User: The target is a DUF1573 domain-containing protein: MKKLFIGILSLAMITSCTFSDQGNNGDEITVEDIDPENPPVITFDNPDFDFGEVAVGAVVEHEFKFTNTGTGNLIIHDAKPSCGCTALKNWPKGAIKPGEGGSIPIEFTPSHSGEVTKTVSVITNCSPSVLKLQIKGNVIGG
The starting minibinder is: HSEEEEEELEEEFEEIMSGFFRELIKILKELRKKGKLKKVLALDVMKFYFAFREIMREEFLENQ

This is the structural model for those sequences.
């Protein structure tokens, strides 16, 4: 079973991925640029953002700043908000070299009053592969 | 399952999948070195890996 899985996955990966995704937004890094023995480490200046108090319907903007503090290339695969009221998809799409940084900008628009706690799951080639950022504050209704 | 059991299962799953990802990269690099593959984009590998990881996560948790 393991040998069959590995064979099927390798074949499907080769035929499907290398051919169908050519030419996407500056995504020039290849598998040669990943060193499994030297993993990246994504380190955020502050993974917790407290927006204080805002009114319902306000637009709250914030940038979660990070640095690759590891020894390998960092790739951010996705950033997934806990609800549709959060997140922008303009984080760095290429390799982030050791010592380099970037940001994950978010936009939060509350629709209900009360205490808010939302998360953004950042999915990378780190271990662990999922890191959670937090957005919290109080929303006052009208 | 208890909250502690779910955390232990999630940690075990992450360890297994991290190992799988490392071996996947090694195999792909070996095939590239031997000239058996054309260009393999890193983001394509990650797309495949995370799609597969999600399927395996559901199977892993359902069998506990």
């Amino acid at each position: 079973m393991k040998k069959l899985f590995i064979g099927i996955l390798s074949l499907a990966m080769i035929t499907s991925c290398t051919f169908s995704d050519q030419g996407n937004n500056g995504d020039e890094i290849t598998v040669e640029d990943i060193d499994p023995e030297n993993p990246p480490v994504i380190t955020f200046d502050n993974p917790d953002f407290d927006f204080g108090e805002v009114a319902v319907g306000a637009v709250v903007e914030h940038e979660f700043k990070f640095t690759n503090t590891g020894t390998g290339n960092l790739i951010i695969h996705d950033a997934k908000p806990s609800c549709g009221c959060t997140a922008l998809k303009n984080w760095p799409k290429g390799a982030i070299k050791p010592g380099e940084g970037g940001s994950i900008p978010i936009e939060f628009t509350p629709s209900h009053s009360g205490e808010v706690t939302k998360t953004v799951s950042v999915i990378t080639n780190c271990s662990p592969s999922v890191l959670k950022l937090q957005i919290k504050g109080n929303v006052i209704g009208g | 399952h208890s909250e502690e059991e779910e955390e232990e299962l999630e940690e075990e799953f992450e360890e297994i999948m991290s190992g799988f990802f490392r071996e996947l990269i090694k195999i792909l690099k070996e095939l590239r070195k031997k000239g058996k593959l054309k260009k393999v984009l890193a983001l394509d590998v990650m797309k495949f890996y995370f799609a597969f990881r999600e399927i395996m996560r559901e199977e892993f948790l359902e069998n506990q």

Advisor: Every structure and outcome here is a computed prediction, not a measurement.

User: What would you anticipate from phenylalanine in place of the binder's Leu28, tryptophan in place of Leu37 and leucine in place of Lys39?

Advisor: A steep predicted decline. Leu28 originally rests against target Val31 and Lys39 against target Thr30, while Leu37 hardly participates. The candidate cannot be placed reliably, and no single mutation can be blamed.

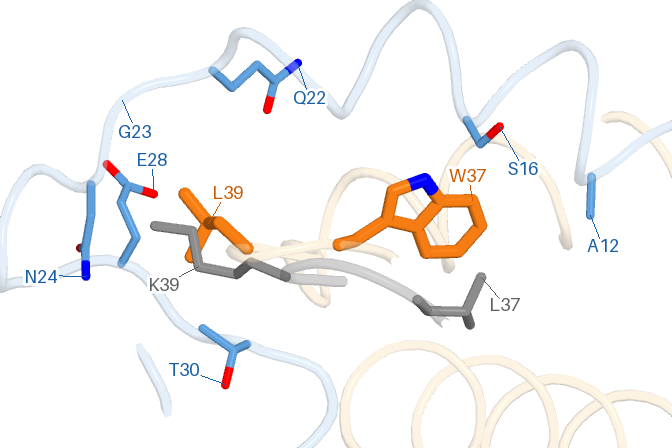
Leucine replacing Lys39 and tryptophan replacing Leu37, with old side chains gray, new ones orange and target residues, including Glu28 and Thr30, blue. The close-ups each come from a single predicted structure, whose polar contacts are dashed; a bond that most other predictions lack is treated as absent in the text.

User: Is leucine in place of Lys29 bad news?

Advisor: No, predicted binding rises. Lysine's hydrogen bond to the target's Ile34 backbone goes, but leucine keeps target Val31 and Glu32 and adds Pro36. The pose shifts, and binder Phe21 reaches target Ile34. This largely nonpolar patch probably suits leucine. The candidate becomes the baseline.

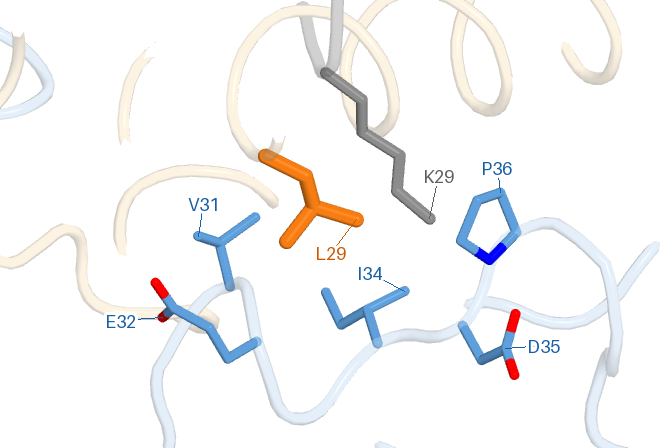
Leucine replacing Lys29, with target Val31, Glu32 and Pro36.

User: Is binding predicted to strengthen with isoleucine in place of Leu29, tyrosine in place of Lys39 and serine in place of Glu59?

Advisor: No, it appears much weaker. In a shifted pose, isoleucine misses target Pro36, and tyrosine loses both lysine's salt bridge to target Glu28 and its contact with Thr30. Position 59 stays outside the interface.

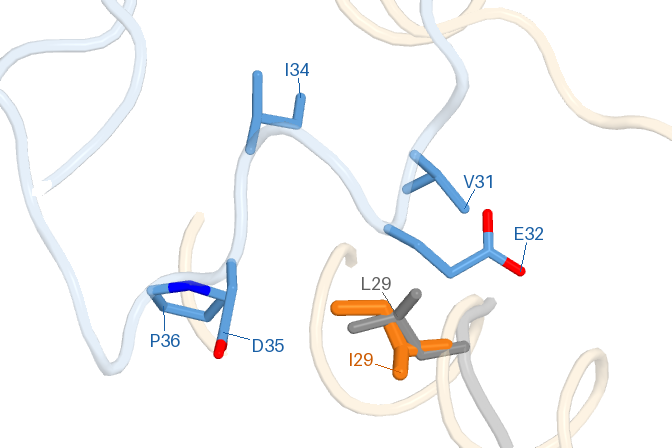
Isoleucine replacing Leu29, with target Val31, Glu32 and Pro36.

User: Is serine in place of Val40 an upgrade?

Advisor: No, a large predicted downgrade. Valine contacts target Phe19 and Val31 and pairs backbones with the latter. Serine holds neither, and binder Ala42 loses its backbone hydrogen bond to target Ile29. Valine's nonpolar bulk probably keeps the loop aligned.

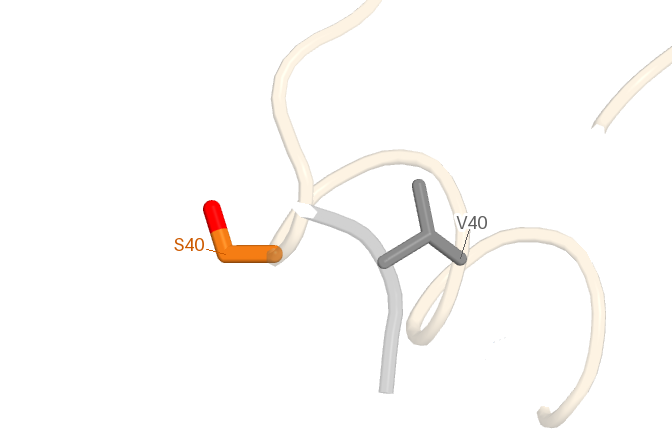
Serine replacing Val40, with the old binder overlaid on the new pose.

User: What would you expect from phenylalanine in place of Leu29, alanine in place of Val40 and leucine in place of Glu59?

Advisor: A sharp predicted decline, without a dependable pose. Alanine may be too small to cover target Val31, or phenylalanine may crowd that patch.

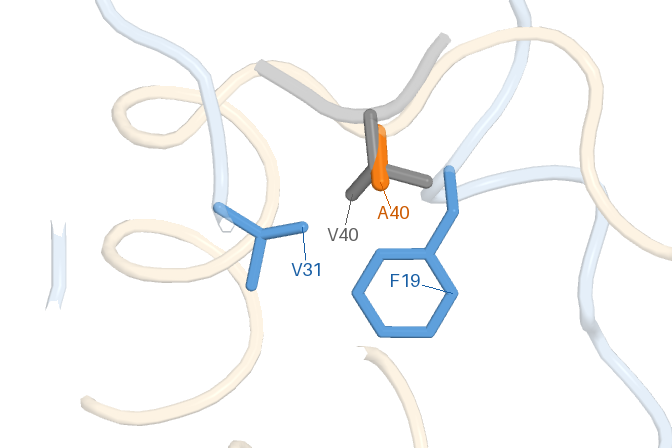
Alanine replacing Val40, overlaid on the earlier pose, with target Phe19 and Val31.

User: Is it bad news to put asparagine in place of both Ala42 and Met46, and valine in place of Met56?

Advisor: Yes, modelled binding suffers, and the binder sits differently. Position 42 loses its backbone bond to target Ile29. Asn46 hydrogen-bonds to target Ile76 and His77, apparently a poor trade for methionine's packing across target Ile75, His77, Thr124 and Asn125. Position 56 stays unengaged.

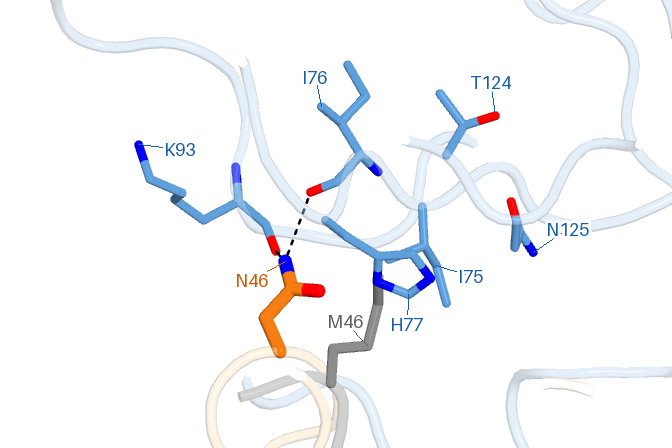
Asparagine replacing Met46, with target Ile75, Ile76 and His77.

User: Is histidine in place of Leu43 predicted to bind more strongly?

Advisor: Yes, it appears stronger. Leucine only grazes the target, whereas histidine leans on target His77 and hydrogen-bonds to it and to the Lys93 backbone. A polar ring seems to suit these partners, and it joins the baseline.

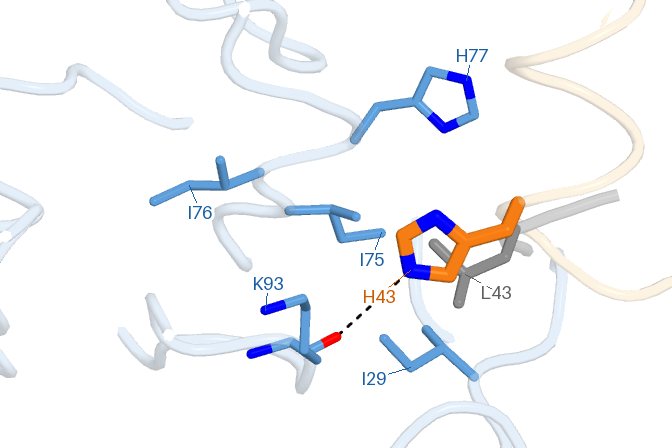
Histidine replacing Leu43, with target His77 and Lys93.

User: Is arginine in place of both Glu11 and Lys26, with histidine in place of Phe50, an upgrade?

Advisor: Yes, a predicted upgrade, and all three carry forward. Arg11 has no lasting contact, and Arg26 preserves the packing against target Pro36 and salt bridge to Glu37. His50 keeps target Ile123 but loses His77 and Ser129. These contacts don't explain the gain.

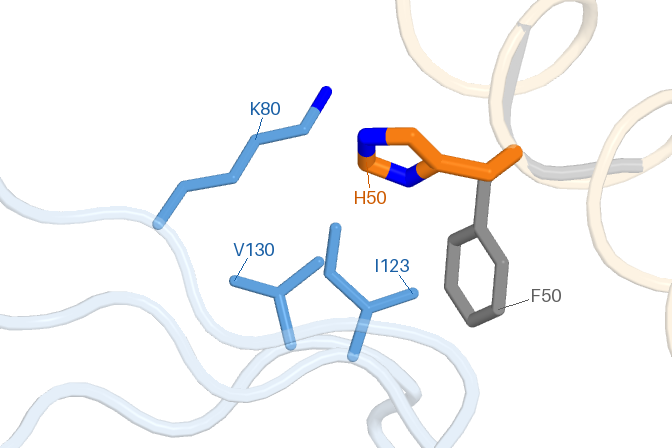
Histidine replacing Phe50, old binder overlaid, with target Ile123 and Val130.

User: What would you anticipate from alanine in place of Ser18, threonine in place of Leu41 and phenylalanine in place of His50?

Advisor: A large predicted decline. Thr41 still meets target Glu28 and Phe50 regains its earlier contacts, but Ala18 cannot keep the hydrogen bond to target Ser127. The pose shifts, and binder His43 loses its bond to target His77, which may contribute.

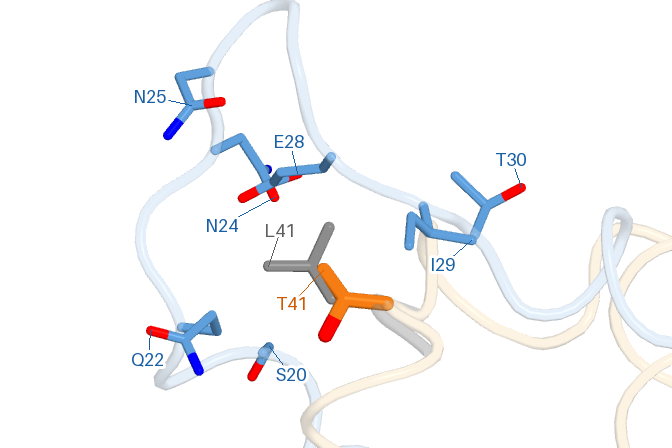
Threonine replacing Leu41, with target Glu28, Ile29 and Thr30.

User: Does binding suffer with leucine in place of Lys36, glycine in place of Lys38 and phenylalanine in place of Tyr49?

Advisor: No, it is predicted to rise, making this the baseline. Neither loop position holds the target, and position 49 still only brushes target Ser129. The loop may settle better, since binder Lys39 gains packing against target Glu28, and binder Ala42 against target Ile34.

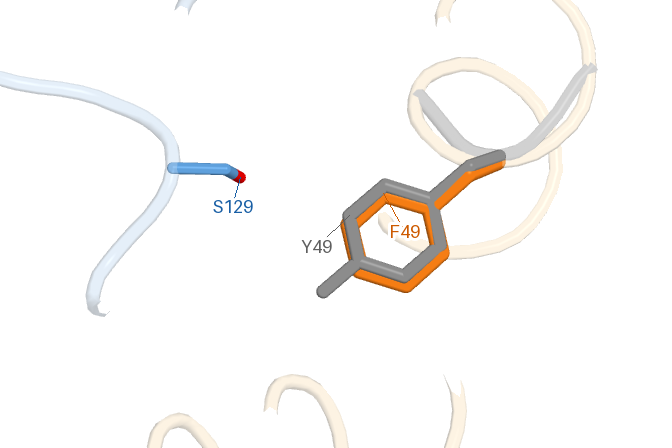
Phenylalanine replacing Tyr49, old binder overlaid, with target Ser129.

User: Is stronger binding predicted with glycine in place of Ser18, phenylalanine in place of Leu61 and alanine in place of Glu62?

Advisor: No, it appears comparable, so the baseline stays. Positions 61 and 62 lie off the interface. Glycine drops the hydrogen bond to target Ser127, suggesting that bond is dispensable.

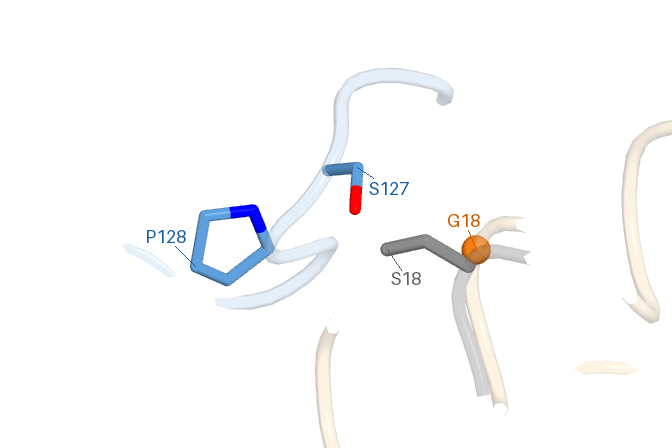
Glycine replacing Ser18, with target Ser127 and Pro128.

User: Is it an upgrade to put lysine in place of Arg32, glutamate in place of Lys39 and methionine in place of Ala42?

Advisor: No, a predicted downgrade. The salt bridges to target Glu32 and Glu28 disappear. Methionine adds target Val31 and Ile75, but its bulk may disturb binder His43, which lets go of target His77.

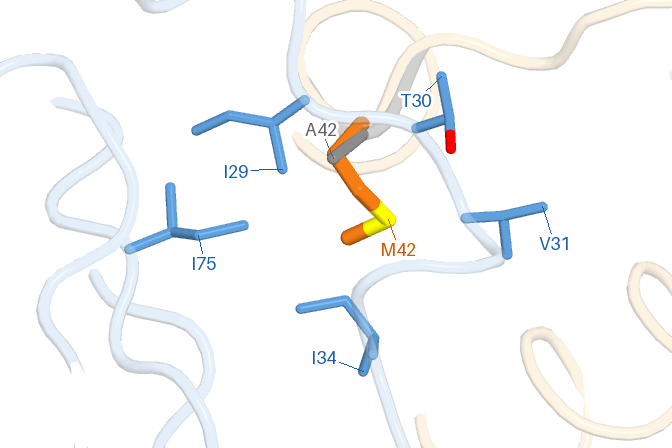
Methionine replacing Ala42, old binder overlaid, with target Ile29, Val31 and Ile75.

User: What would you expect from lysine in place of Leu41, isoleucine in place of Ala42 and leucine in place of Met46?

Advisor: A predicted decline. Lys41 gives up target Glu28, Ile42 trades target Thr30 for Ile75, and Leu46 misses target Thr124. Branched side chains may fit less snugly at 42 and 46.

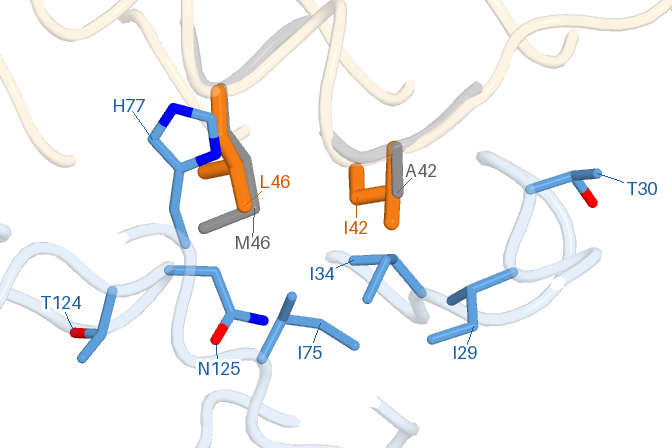
Isoleucine replacing Ala42 and leucine replacing Met46, old binder overlaid, with target Ile29, Ile75 and Thr124.

User: Is arginine in place of Phe48 bad news?

Advisor: No, the prediction is neutral, probably because neither side chain engages the target consistently. Binder His43 regains its bond to the target's Lys93 backbone, but the baseline stands.

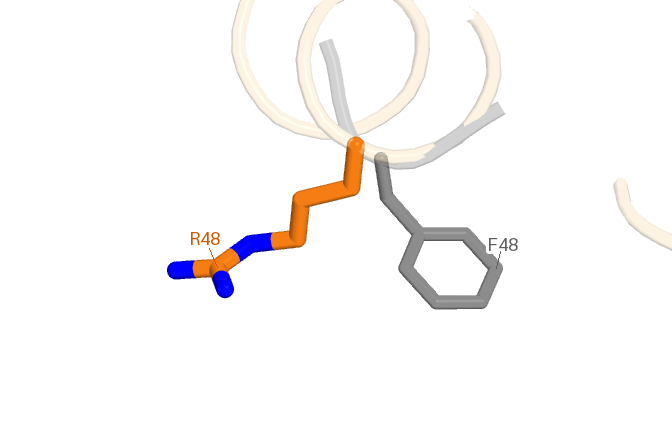
Arginine replacing the binder's Phe48.

User: Is binding predicted to strengthen with tyrosine in place of Phe21, leucine in place of Arg26 and asparagine in place of His43?

Advisor: No, it appears far weaker. As the pose shifts, Tyr21 loses target Ile34, uncharged Leu26 forfeits the salt bridge to target Glu37, and Asn43 scarcely reaches target His77. Any of these could matter.

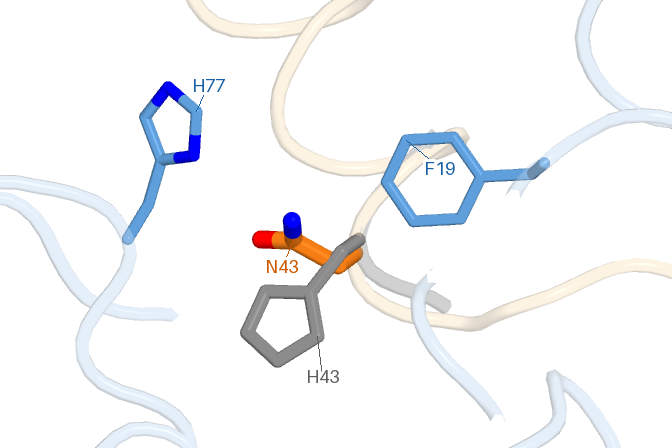
Asparagine replacing His43, old binder overlaid, with target Phe19 and His77.

User: Is tyrosine in place of both Arg22 and Ala42, with tryptophan in place of His43, an upgrade?

Advisor: No, a major predicted downgrade. Tyr22 adds a hydrogen bond to target Asn125 and Tyr42 one to target His77, while Trp43 swaps histidine's bond for broader packing. The rings may displace the first helix, where Phe21 loses target Ile34 and Asn125, and Glu14 loses target Pro128.

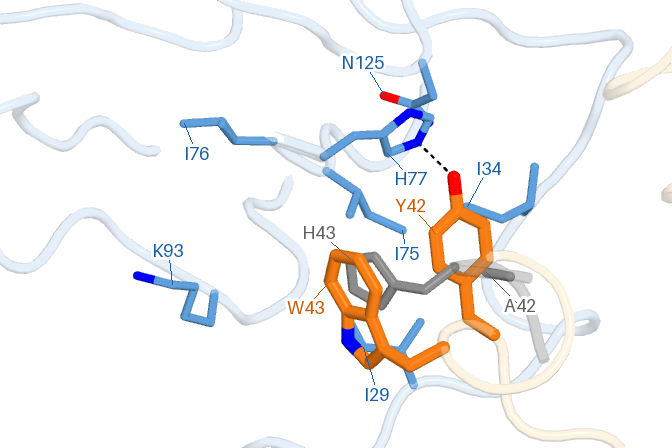
Tyrosine replacing Ala42 and tryptophan replacing His43, with target Ile29, Ile75 and His77.

User: What would you anticipate from tryptophan in place of both Arg22 and Leu29, with glutamine in place of His43?

Advisor: A severe predicted decline, with no trustworthy placement. Arg22 and Leu29 both touch target Pro36, where two tryptophans may not fit, and glutamine may not reproduce histidine's hold on target His77.

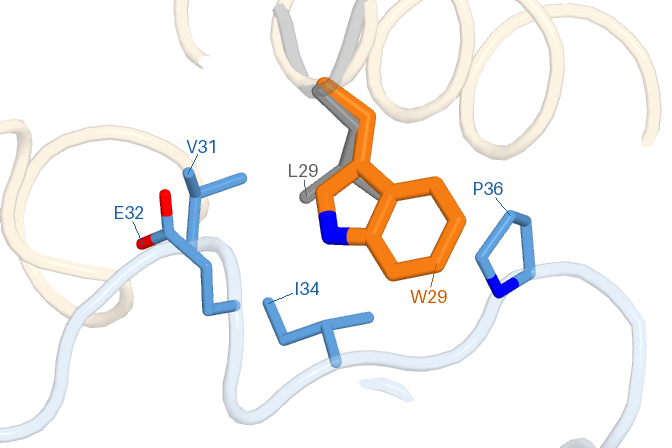
Tryptophan replacing Leu29, overlaid on the earlier pose, with target Val31 and Pro36.

User: Is arginine in place of both Ser18 and Ala42, with tyrosine in place of Phe21, bad news?

Advisor: Yes, predicted binding suffers badly. In a different pose, Arg18 gains contacts around target Ser127, and Tyr21 moves to target Ile75 and His77. Arg42 forms a salt bridge with target Asp33 but loses the backbone bond to Ile29. The new contacts apparently cannot replace the old fit.

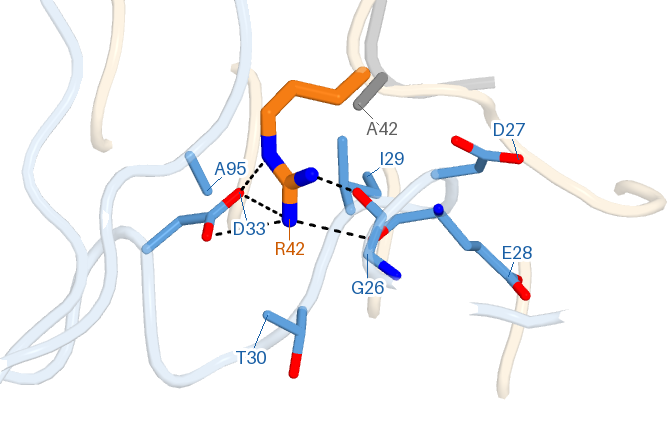
Arginine replacing Ala42, old binder overlaid, with target Asp27, Ile29 and Asp33.

User: Which design comes out best?

Advisor: The baseline carrying Arg11, Arg26, Leu29, Leu36, Gly38, His43, Phe49 and His50. Its interface is confidently modelled, and it is predicted to bind far better than the start.

Its sequence is: HSEEEEEELEREFEEIMSGFFRELIRILLELRKKGLLGKVLAHDVMKFFHAFREIMREEFLENQ

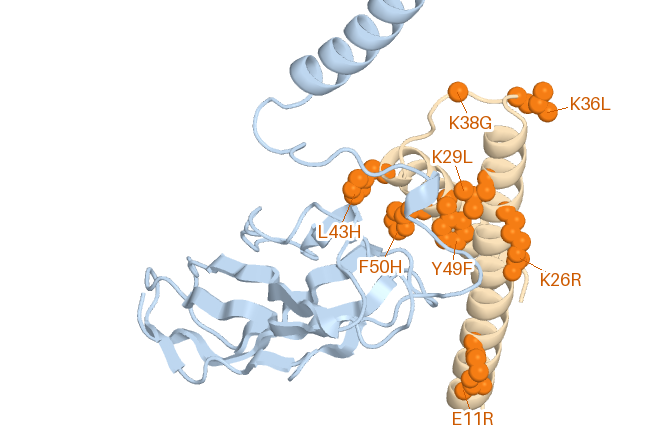
The final complex, with the target pale blue, the binder pale orange and mutated side chains as orange spheres.

User: What does this target want from a binder?

Advisor: The predictions favor nonpolar binder residues Phe21, Ile25, Leu28 and Leu29 over the target's Val31, Ile34 and Pro36 patch. They favor Val40 and a small Ala42 pairing backbones with target Val31 and Ile29, a hydrogen-bonding His43 at target His77, and a flexible Met46 across target Ile75 and Thr124. Around these, positive side chains at binder positions 26, 32 and 39 meet target Glu37, Glu32 and Glu28.

Single mutations give the clearest support to Leu29, Val40 and His43. The predictions disfavor shrinking Val40 and, less certainly because those mutations come in groups, enlarging Ala42, putting aromatic rings at 29 or removing the salt bridges.